# Nanobody mutations against a Bradyrhizobium DUF2934 protein

The nanobody covers a mostly helical surface on a DUF2934 domain-containing protein from Bradyrhizobium. Two helical stretches present leucines among charged arginines and glutamates, and the site extends onto the glycine-rich C-terminal tail. All structures and binding effects here are computed from a model of the interface, not measured.

Target sequence: MQSAFIDHLSGLRRLEHQLRLARRAAALITDQATAKRLEEFAGEISLRVCRLKLESLEHETRRRAYELWERAARPHGRDAEFWLRAEREVVDQAKLGSCGG

Starting nanobody (VHH, 114 residues): QVQLVESGGGLVQAGGSLRLSCAASGSLTSFHSVGWYRQAPGKQRELVAAILALGKLYYADSVKGRFTLSRDNAKNTVYLQMNSLKPEDTAVYYCNVFVGGEYWGQGTQVTVSS

Here is the predicted structure of the unmutated complex.
């Protein structure tokens, strides 16, 4: 567990560094085709960063889904609806909705 | 500040197919989940299918194997391919998203005749 957690954080830091470099390079390049390619690359890295961030919040999403389900009087067969609602709240609170942009 | 427009509904015989589209305006990314709901007359709205933020797909048991979700991020459009339709699938189908608030489309009627 601790080793997997440390690997996750180092992977996130590496990707964030690559993202900063890609954005700097895109801002300095005058060739539009090359700048577009760098912006697309930066977008891909940004999505990976956000995926890792959301994955790190899985426990919070599960806890929130359970809370919503309990407040709805524990309806049978609707678990996915509460997971969807919880995930939307977590994404919104963590400002992950703008990822990839 | 997102507008959603559903299309692709209509009348079809049992066993037939329809493809629903949900086109979004505004800044929608792959991290904004999209849900498809349906509501038959006199019944409560139910979740049918969804694309979650990490790309995981959900299908209600009643539609698994018959319905397929797909997403075209370049067009900000989500599709629901509905095959092997049954009269029980008759409903108004809605898509929704959450972008700082909940947004719903106007709905598109699907009618499956026996």
């Amino acid at each position: 567990m601790q080793s997997a957690f440390i690997d996750h954080l180092s992977g996130l830091r590496r990707l964030e560094h690559q993202l900063r470099l890609a954005r700097r390079a895109a801002a300095l390049i005058t060739d539009q085709a090359t700048a577009k390619r760098l912006e697309e690359f930066a977008g891909e890295i940004s999505l990976r960063v956000c995926r890792l961030k959301l994955e790190s919040l899985e426990h919070e999403t599960r806890r929130r889904a359970y809370e919503l389900w309990e407040r709805a009087a524990r309806p049978h067969g609707r678990d996915a609806e509460f997971w969807l609602r919880a995930e939307r709240e977590v994404v919104d609170q963590a400002k992950l909705g703008s990822c990839g942009g | 500040q997102v507008q959603l427009v559903e299309s692709g509904g209509g009348l079809v015989q049992a066993g037939g197919s329809l493809r629903l589209s949900c086109a979004a305006s505004g800044s929608l990314t792959s991290f904004h989940s999209v849900g498809w709901y349906r509501q038959a007359p006199g019944k409560q709205r139910e979740l049918v299918a969804a694309i979650l933020a990490l790309g995981k797909l959900y299908y209600a048991d009643s539609v698994k194997g018959r319905f397929t979700l797909s997403r075209d991020n370049a067009k900000n459009t989500v599709y629901l391919q509905m095959n092997s339709l049954k009269p029980e699938d008759t409903a108004v189908y809605y898509c929704n998203v959450f972008v700082g608030g909940e947004y719903w489309g106007q709905g598109t009627q699907v009618t499956v005749s026996s």

Numbering is sequential along each chain and follows no antibody scheme. Each round mutates the parent sequence, meaning the best design so far.

## Round 1: T29→S

According to the structural model, T29→S leaves binding to the target about the same. In CDR1, threonine and serine both hydrogen bond to the backbone of target G97, so the threonine's methyl group appears to add little. The parent sequence keeps T29.

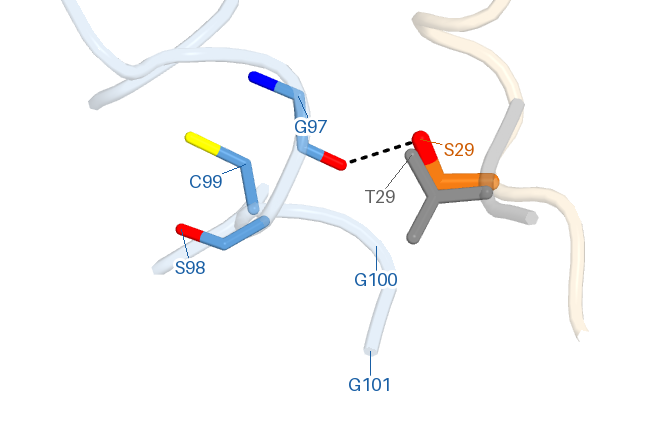
T29→S beside target residues G97 to G101, with the old side chain gray, the new one orange and the target's residues blue. Only one of the repeated predictions is pictured each time, with dashes for its possible hydrogen bonds; a bond that most other predictions lack is treated as absent in the text.

## Round 2: N96→L and E102→P

The variant with N96→L and E102→P should bind far less tightly than the parent sequence. In the parent's CDR3, N96 hydrogen bonds to target R88 through both backbone and side chain, while E102 grazes the same arginine. The variant cannot be placed reliably on the target. Leucine lacks a polar side chain, and proline removes a negative charge and constrains the backbone, so either could be responsible. Both are dropped.

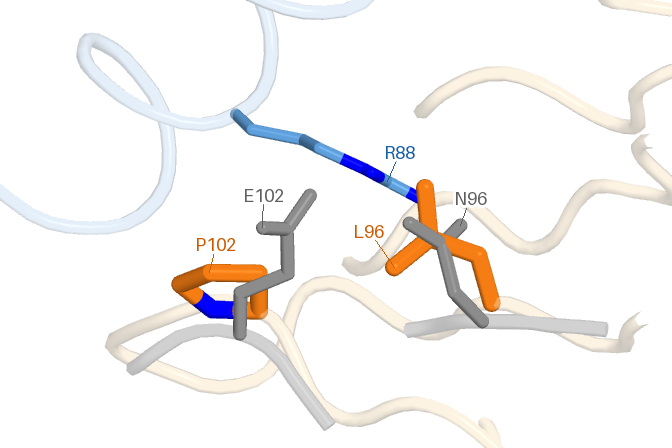
N96→L and E102→P near target R88, with the variant laid onto the parent's pose.

## Round 3: G101→S

The predicted interface with G101→S is better than that of the parent sequence. Neither glycine nor serine at this CDR3 position makes a lasting contact with the target, so the contacts do not explain the gain. S101 is carried forward.

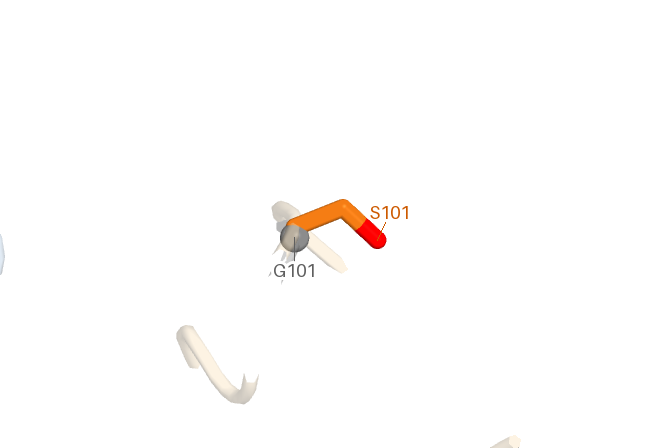
G101→S, with no target residue close enough to be drawn.

## Round 4: A53→S

A53→S gives a better predicted binder. The CDR2 alanine rests against target E87 and hydrogen bonds to it through the backbone. Serine keeps that bond, adds one from its side chain and touches target L54. A small hydroxyl is a natural partner for a carboxylate, which may account for the gain.

Elsewhere, binder A50, L54 and Y58 pick up contacts with target L84, E55 and W83, respectively, while binder T29 loses contacts with the tail. S53 joins the parent sequence.

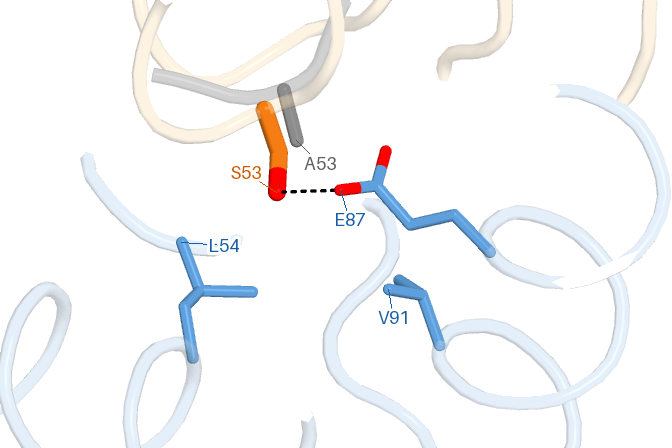
A53→S with target L54, E87 and V91.

## Round 5: S30→R and Y58→R

According to the structural model, S30→R and Y58→R together increase binding. In CDR1, S30 has no persistent contact, and the arginine replacing it lies near target R51, a pairing of like charges that would normally be unfavorable. In CDR2, R58 lies against target A80 and W83 as the tyrosine does, plausibly using its long aliphatic stem and flat guanidinium group. Binder T29 also gains contact with target G100.

Neither mutation is tested alone, so the credit cannot be divided. Both are carried forward.

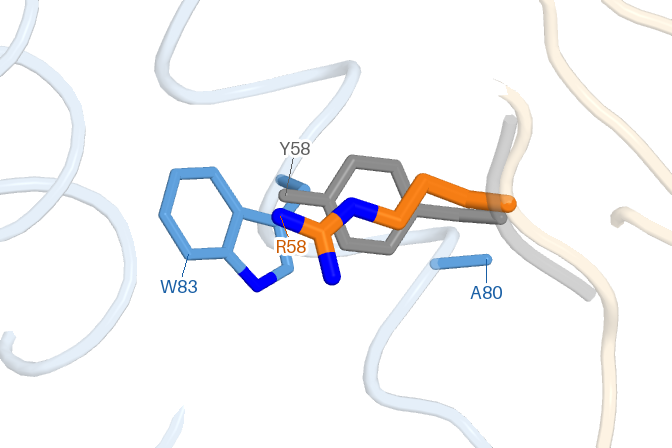
Y58→R with target A80 and W83.

## Round 6: F98→R

The F98→R variant should bind about as well as the parent sequence. The CDR3 phenylalanine sits against target R88 and D92. Arginine keeps the contact with R88 and forms a salt bridge with D92. That bridge may only offset the loss of the ring or the cost of bringing two arginines together. F98 stays.

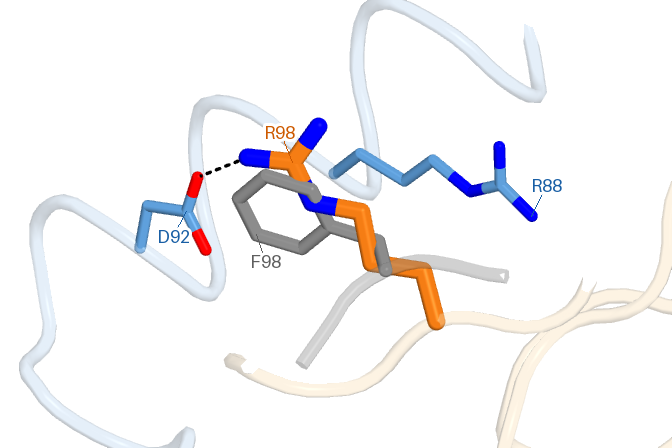
F98→R with target R88 and D92.

## Round 7: S53→D

The modelled interface with S53→D is worse than that of the parent sequence. Aspartate retains the backbone hydrogen bond to target E87 and the contact with target L54, but it replaces serine's side-chain bond with a negative charge close to E87. Repulsion between the carboxylates is the probable cause. Binder R30 also moves away from target R51. S53 is retained.

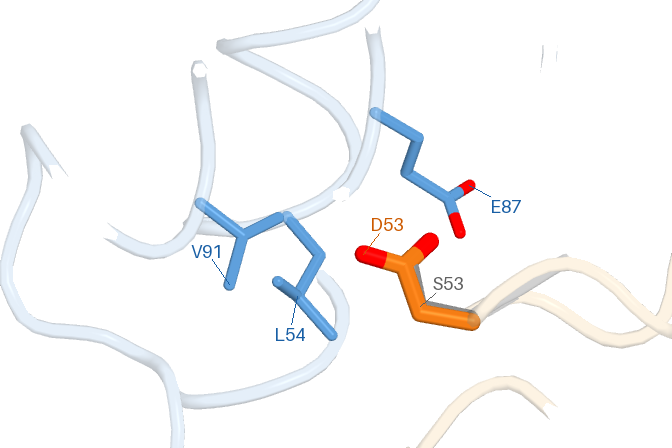
S53→D with target L54, E87 and V91.

## Round 8: H32→N

H32→N yields a design that is expected to bind better. The CDR1 histidine hydrogen bonds to the backbone of target G97, whereas asparagine has no consistent partner on the target. Nearby, however, binder T29 gains contacts with target S98, C99 and G101, and binder R30 is no longer close to target R51. Binder S53 loses its contact with target L54.

The benefit may be indirect, with the smaller side chain letting CDR1 settle against the tail. N32 enters the parent sequence.

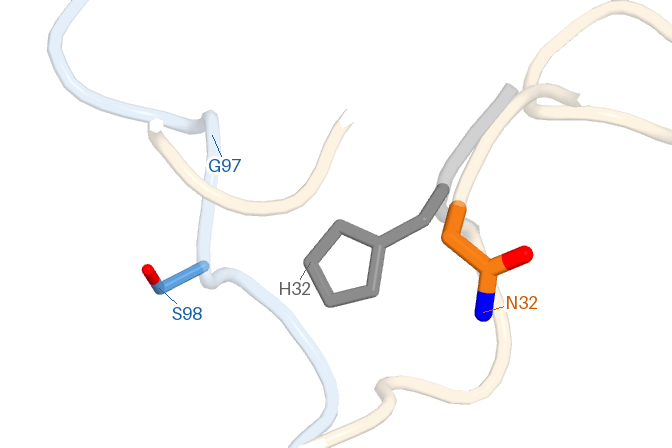
H32→N with target G97 and S98.

## Round 9: L54→Q

According to the structural model, L54→Q in the binder's CDR2 sharply decreases binding. The leucine nestles against target R51, L54 and E55, while glutamine only brushes the last two. Binder T29 also loses part of its contact with the tail, and binder R30 loses a backbone hydrogen bond with target G100.

Despite its charges, this patch seems to favor a hydrophobic partner for its leucine and the carbon stems of the neighboring side chains. The mutation is dropped.

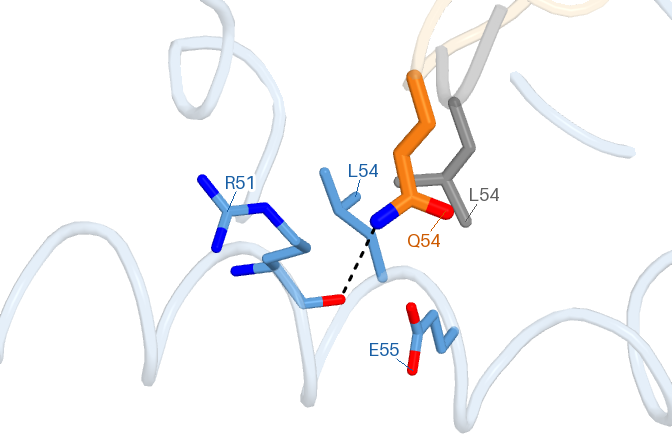
Binder L54→Q with target R51, L54 and E55.

## Round 10: T29→I and S33→N

The variant with T29→I and S33→N, both in CDR1, should bind less tightly than the parent sequence. T29 lies along target S98 to G101, but isoleucine makes no stable contact, and the backbone bond between binder R30 and target G100 disappears. S33 hydrogen bonds to target R88, while asparagine bonds to R88, E87 and the backbone of L84.

The wider network at position 33 thus comes with a looser hold on the tail, and the two mutations' effects cannot be separated. Neither is kept.

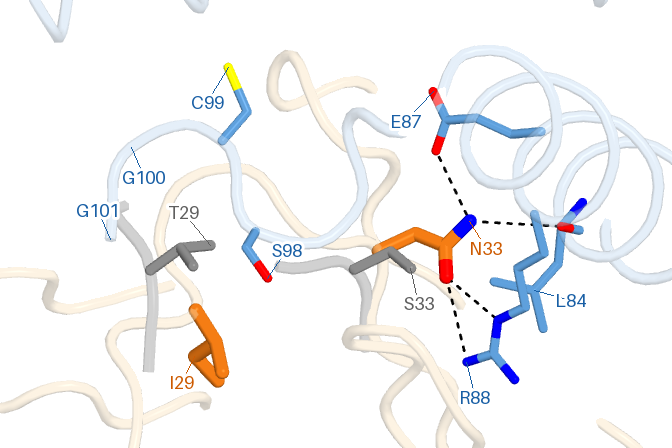
T29→I and S33→N with target L84, E87, R88 and S98 to G101.

## Round 11: L52→W

The computed interface with L52→W is far worse than that of the parent sequence. This CDR2 leucine fits against target W83, L84 and E87, and the tryptophan variant has no dependable binding pose. The large, rigid indole probably does not fit the space against the helix. L52 stays.

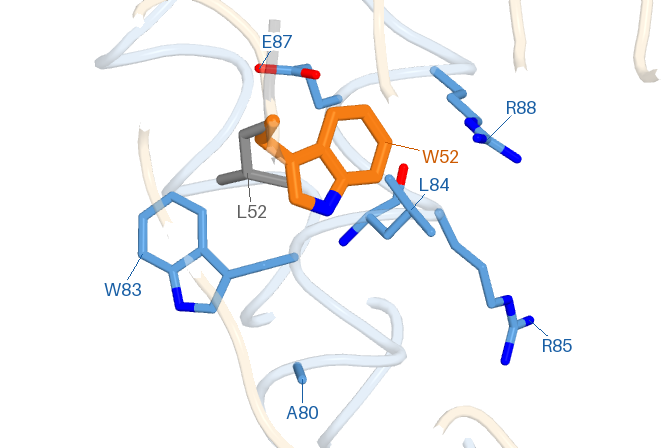
L52→W laid onto the parent's pose, among target residues including W83, L84 and E87.

## Round 12: L54→E

L54→E makes a much worse predicted binder. The leucine's contacts with target R51, L54 and E55 have no clear counterpart, because the model finds no convincing placement for the variant. Glutamate might in principle pair with target R51, but it would also bring a charge up to target L54 and E55. As with glutamine, lost hydrophobic contact is a reasonable explanation. The parent sequence is unchanged.

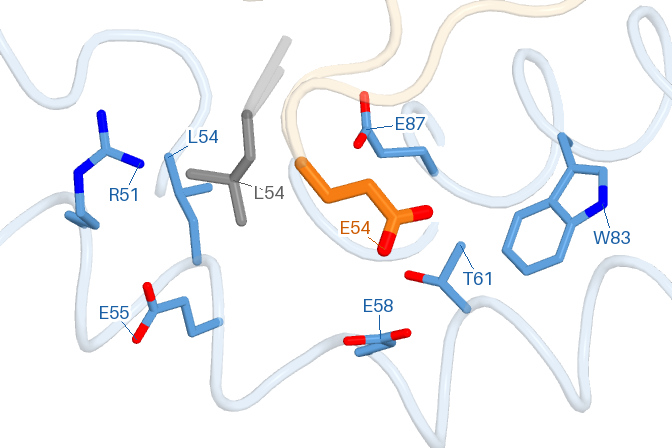
Binder L54→E laid onto the parent's pose, among target residues including R51, L54 and E55.

## Round 13: F98→L

According to the structural model, F98→L greatly decreases binding. Phenylalanine lies against target R88 and D92, whereas the leucine variant's position on the target is uncertain. Since arginine is tolerated here, hydrophobicity alone does not seem to be the requirement. Phenylalanine and arginine both offer reach and a flat face, which the shorter, branched leucine lacks. F98 is retained.

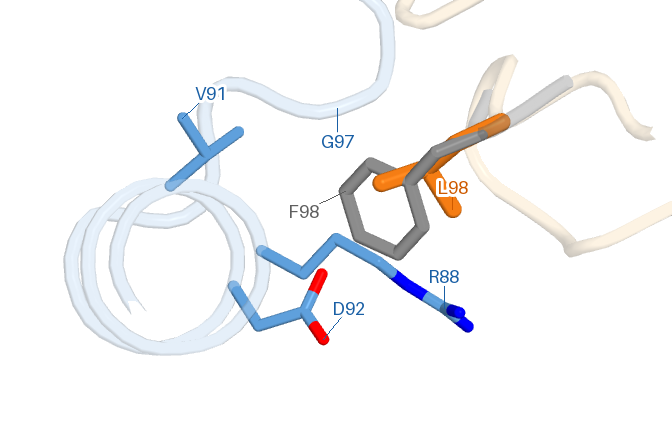
F98→L with target R88, V91, D92 and G97.

## Round 14: L52→S

The L52→S variant should bind less tightly than the parent sequence. Serine gives up leucine's packing against target W83, L84 and E87 and hardly reaches E87. Binder T29 loses much of its packing on the tail, although it and binder N32 gain hydrogen bonds to the tail's backbone, and binder S53 regains target L54.

Taken with the tryptophan result, this suggests that position 52 needs a medium-sized hydrophobic side chain. L52 stays.

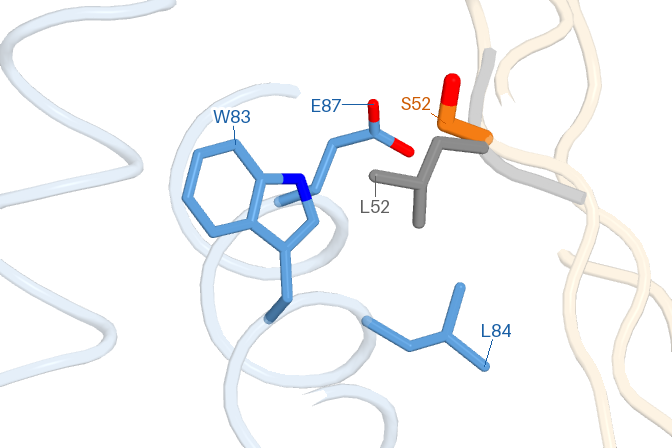
L52→S with target W83, L84 and E87.

## Round 15: T29→P

The predicted interface with T29→P is roughly as good as that of the parent sequence. Threonine touches target S98 to G101, proline touches only S98, and binder F31 loses contact with target G100. These tail contacts therefore appear dispensable, which cautions against blaming round 10 on the loss of T29's contacts alone. The parent sequence keeps T29.

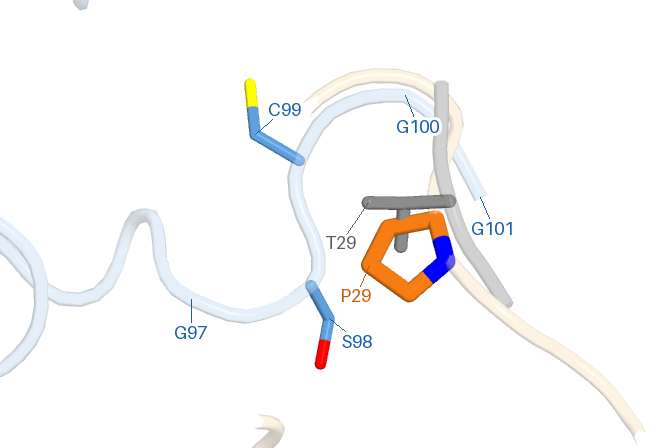
T29→P with target residues G97 to G101.

## Round 16: V34→T and F98→P

V34→T with F98→P gives a far worse predicted binder. In CDR1, V34 lightly touches target L84 and R88, and threonine has no sustained contact. In CDR3, proline meets target L84, E87 and R88, where phenylalanine meets R88 and D92. The nanobody shifts on the target: binder S33 bonds to target E87, binder L54 reaches target E58, and binder T29 loses most of its tail contacts.

Losing the long, flat side chain at position 98 is a plausible cause, but V34→T may contribute. Both are dropped.

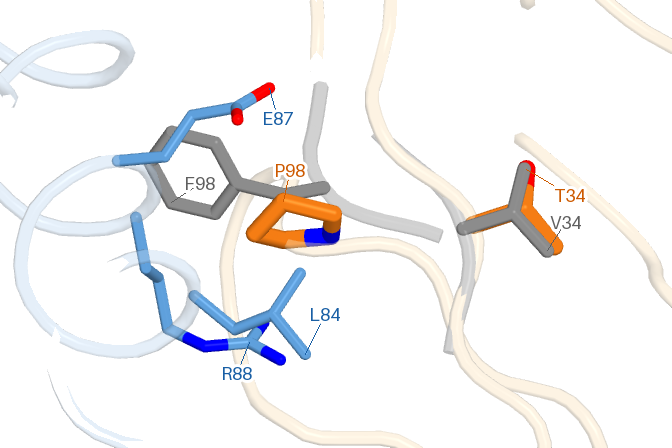
V34→T and F98→P with target L84, E87 and R88, with the parent laid onto the new pose.

## The final design

The best design carries S30→R, H32→N, A53→S, Y58→R and G101→S. It is predicted to bind far better than the starting nanobody, and its interface is modelled with confidence.

Final sequence: QVQLVESGGGLVQAGGSLRLSCAASGSLTRFNSVGWYRQAPGKQRELVAAILSLGKLRYADSVKGRFTLSRDNAKNTVYLQMNSLKPEDTAVYYCNVFVGSEYWGQGTQVTVSS

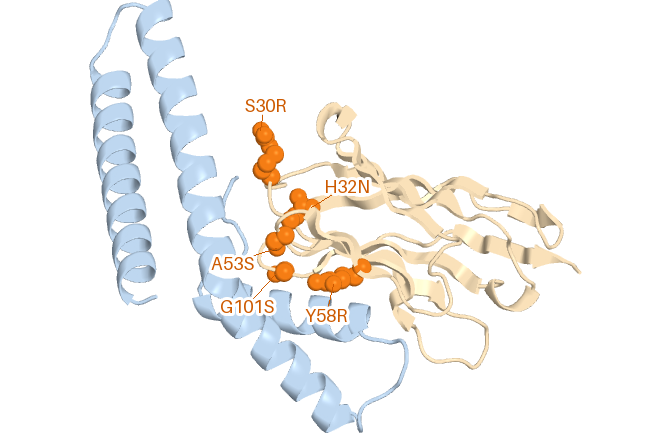
The final complex, with the target pale blue, the binder pale orange and the side chains that differ from the start as orange spheres.

## What this target wants from a binder

The predictions favor hydrophobic packing from CDR2 onto the helices. Binder L52 covers target W83, L84 and E87, and binder L54 covers target R51, L54 and E55. Beside them, position 53 does best with a small hydrogen bond donor for target E87. Binder F31 and framework L47 add further packing, though neither is varied.

Target R88 is the polar center of the site, taking hydrogen bonds from binder S33 and N96 and a salt bridge from binder E102. Next to it, the model prefers a long side chain with a flat end at binder position 98, either phenylalanine or arginine. It also favors binder N32, S101 and the R30 and R58 pair, for less evident reasons, while position 29 tolerates serine or proline.

The predictions argue against glutamine or glutamate at binder position 54, a much larger or a small polar residue at 52, a negative charge at 53 and leucine at 98. The paired mutations that alter the binder's contacts with target R88 all fare worse in the model, so that network is best preserved.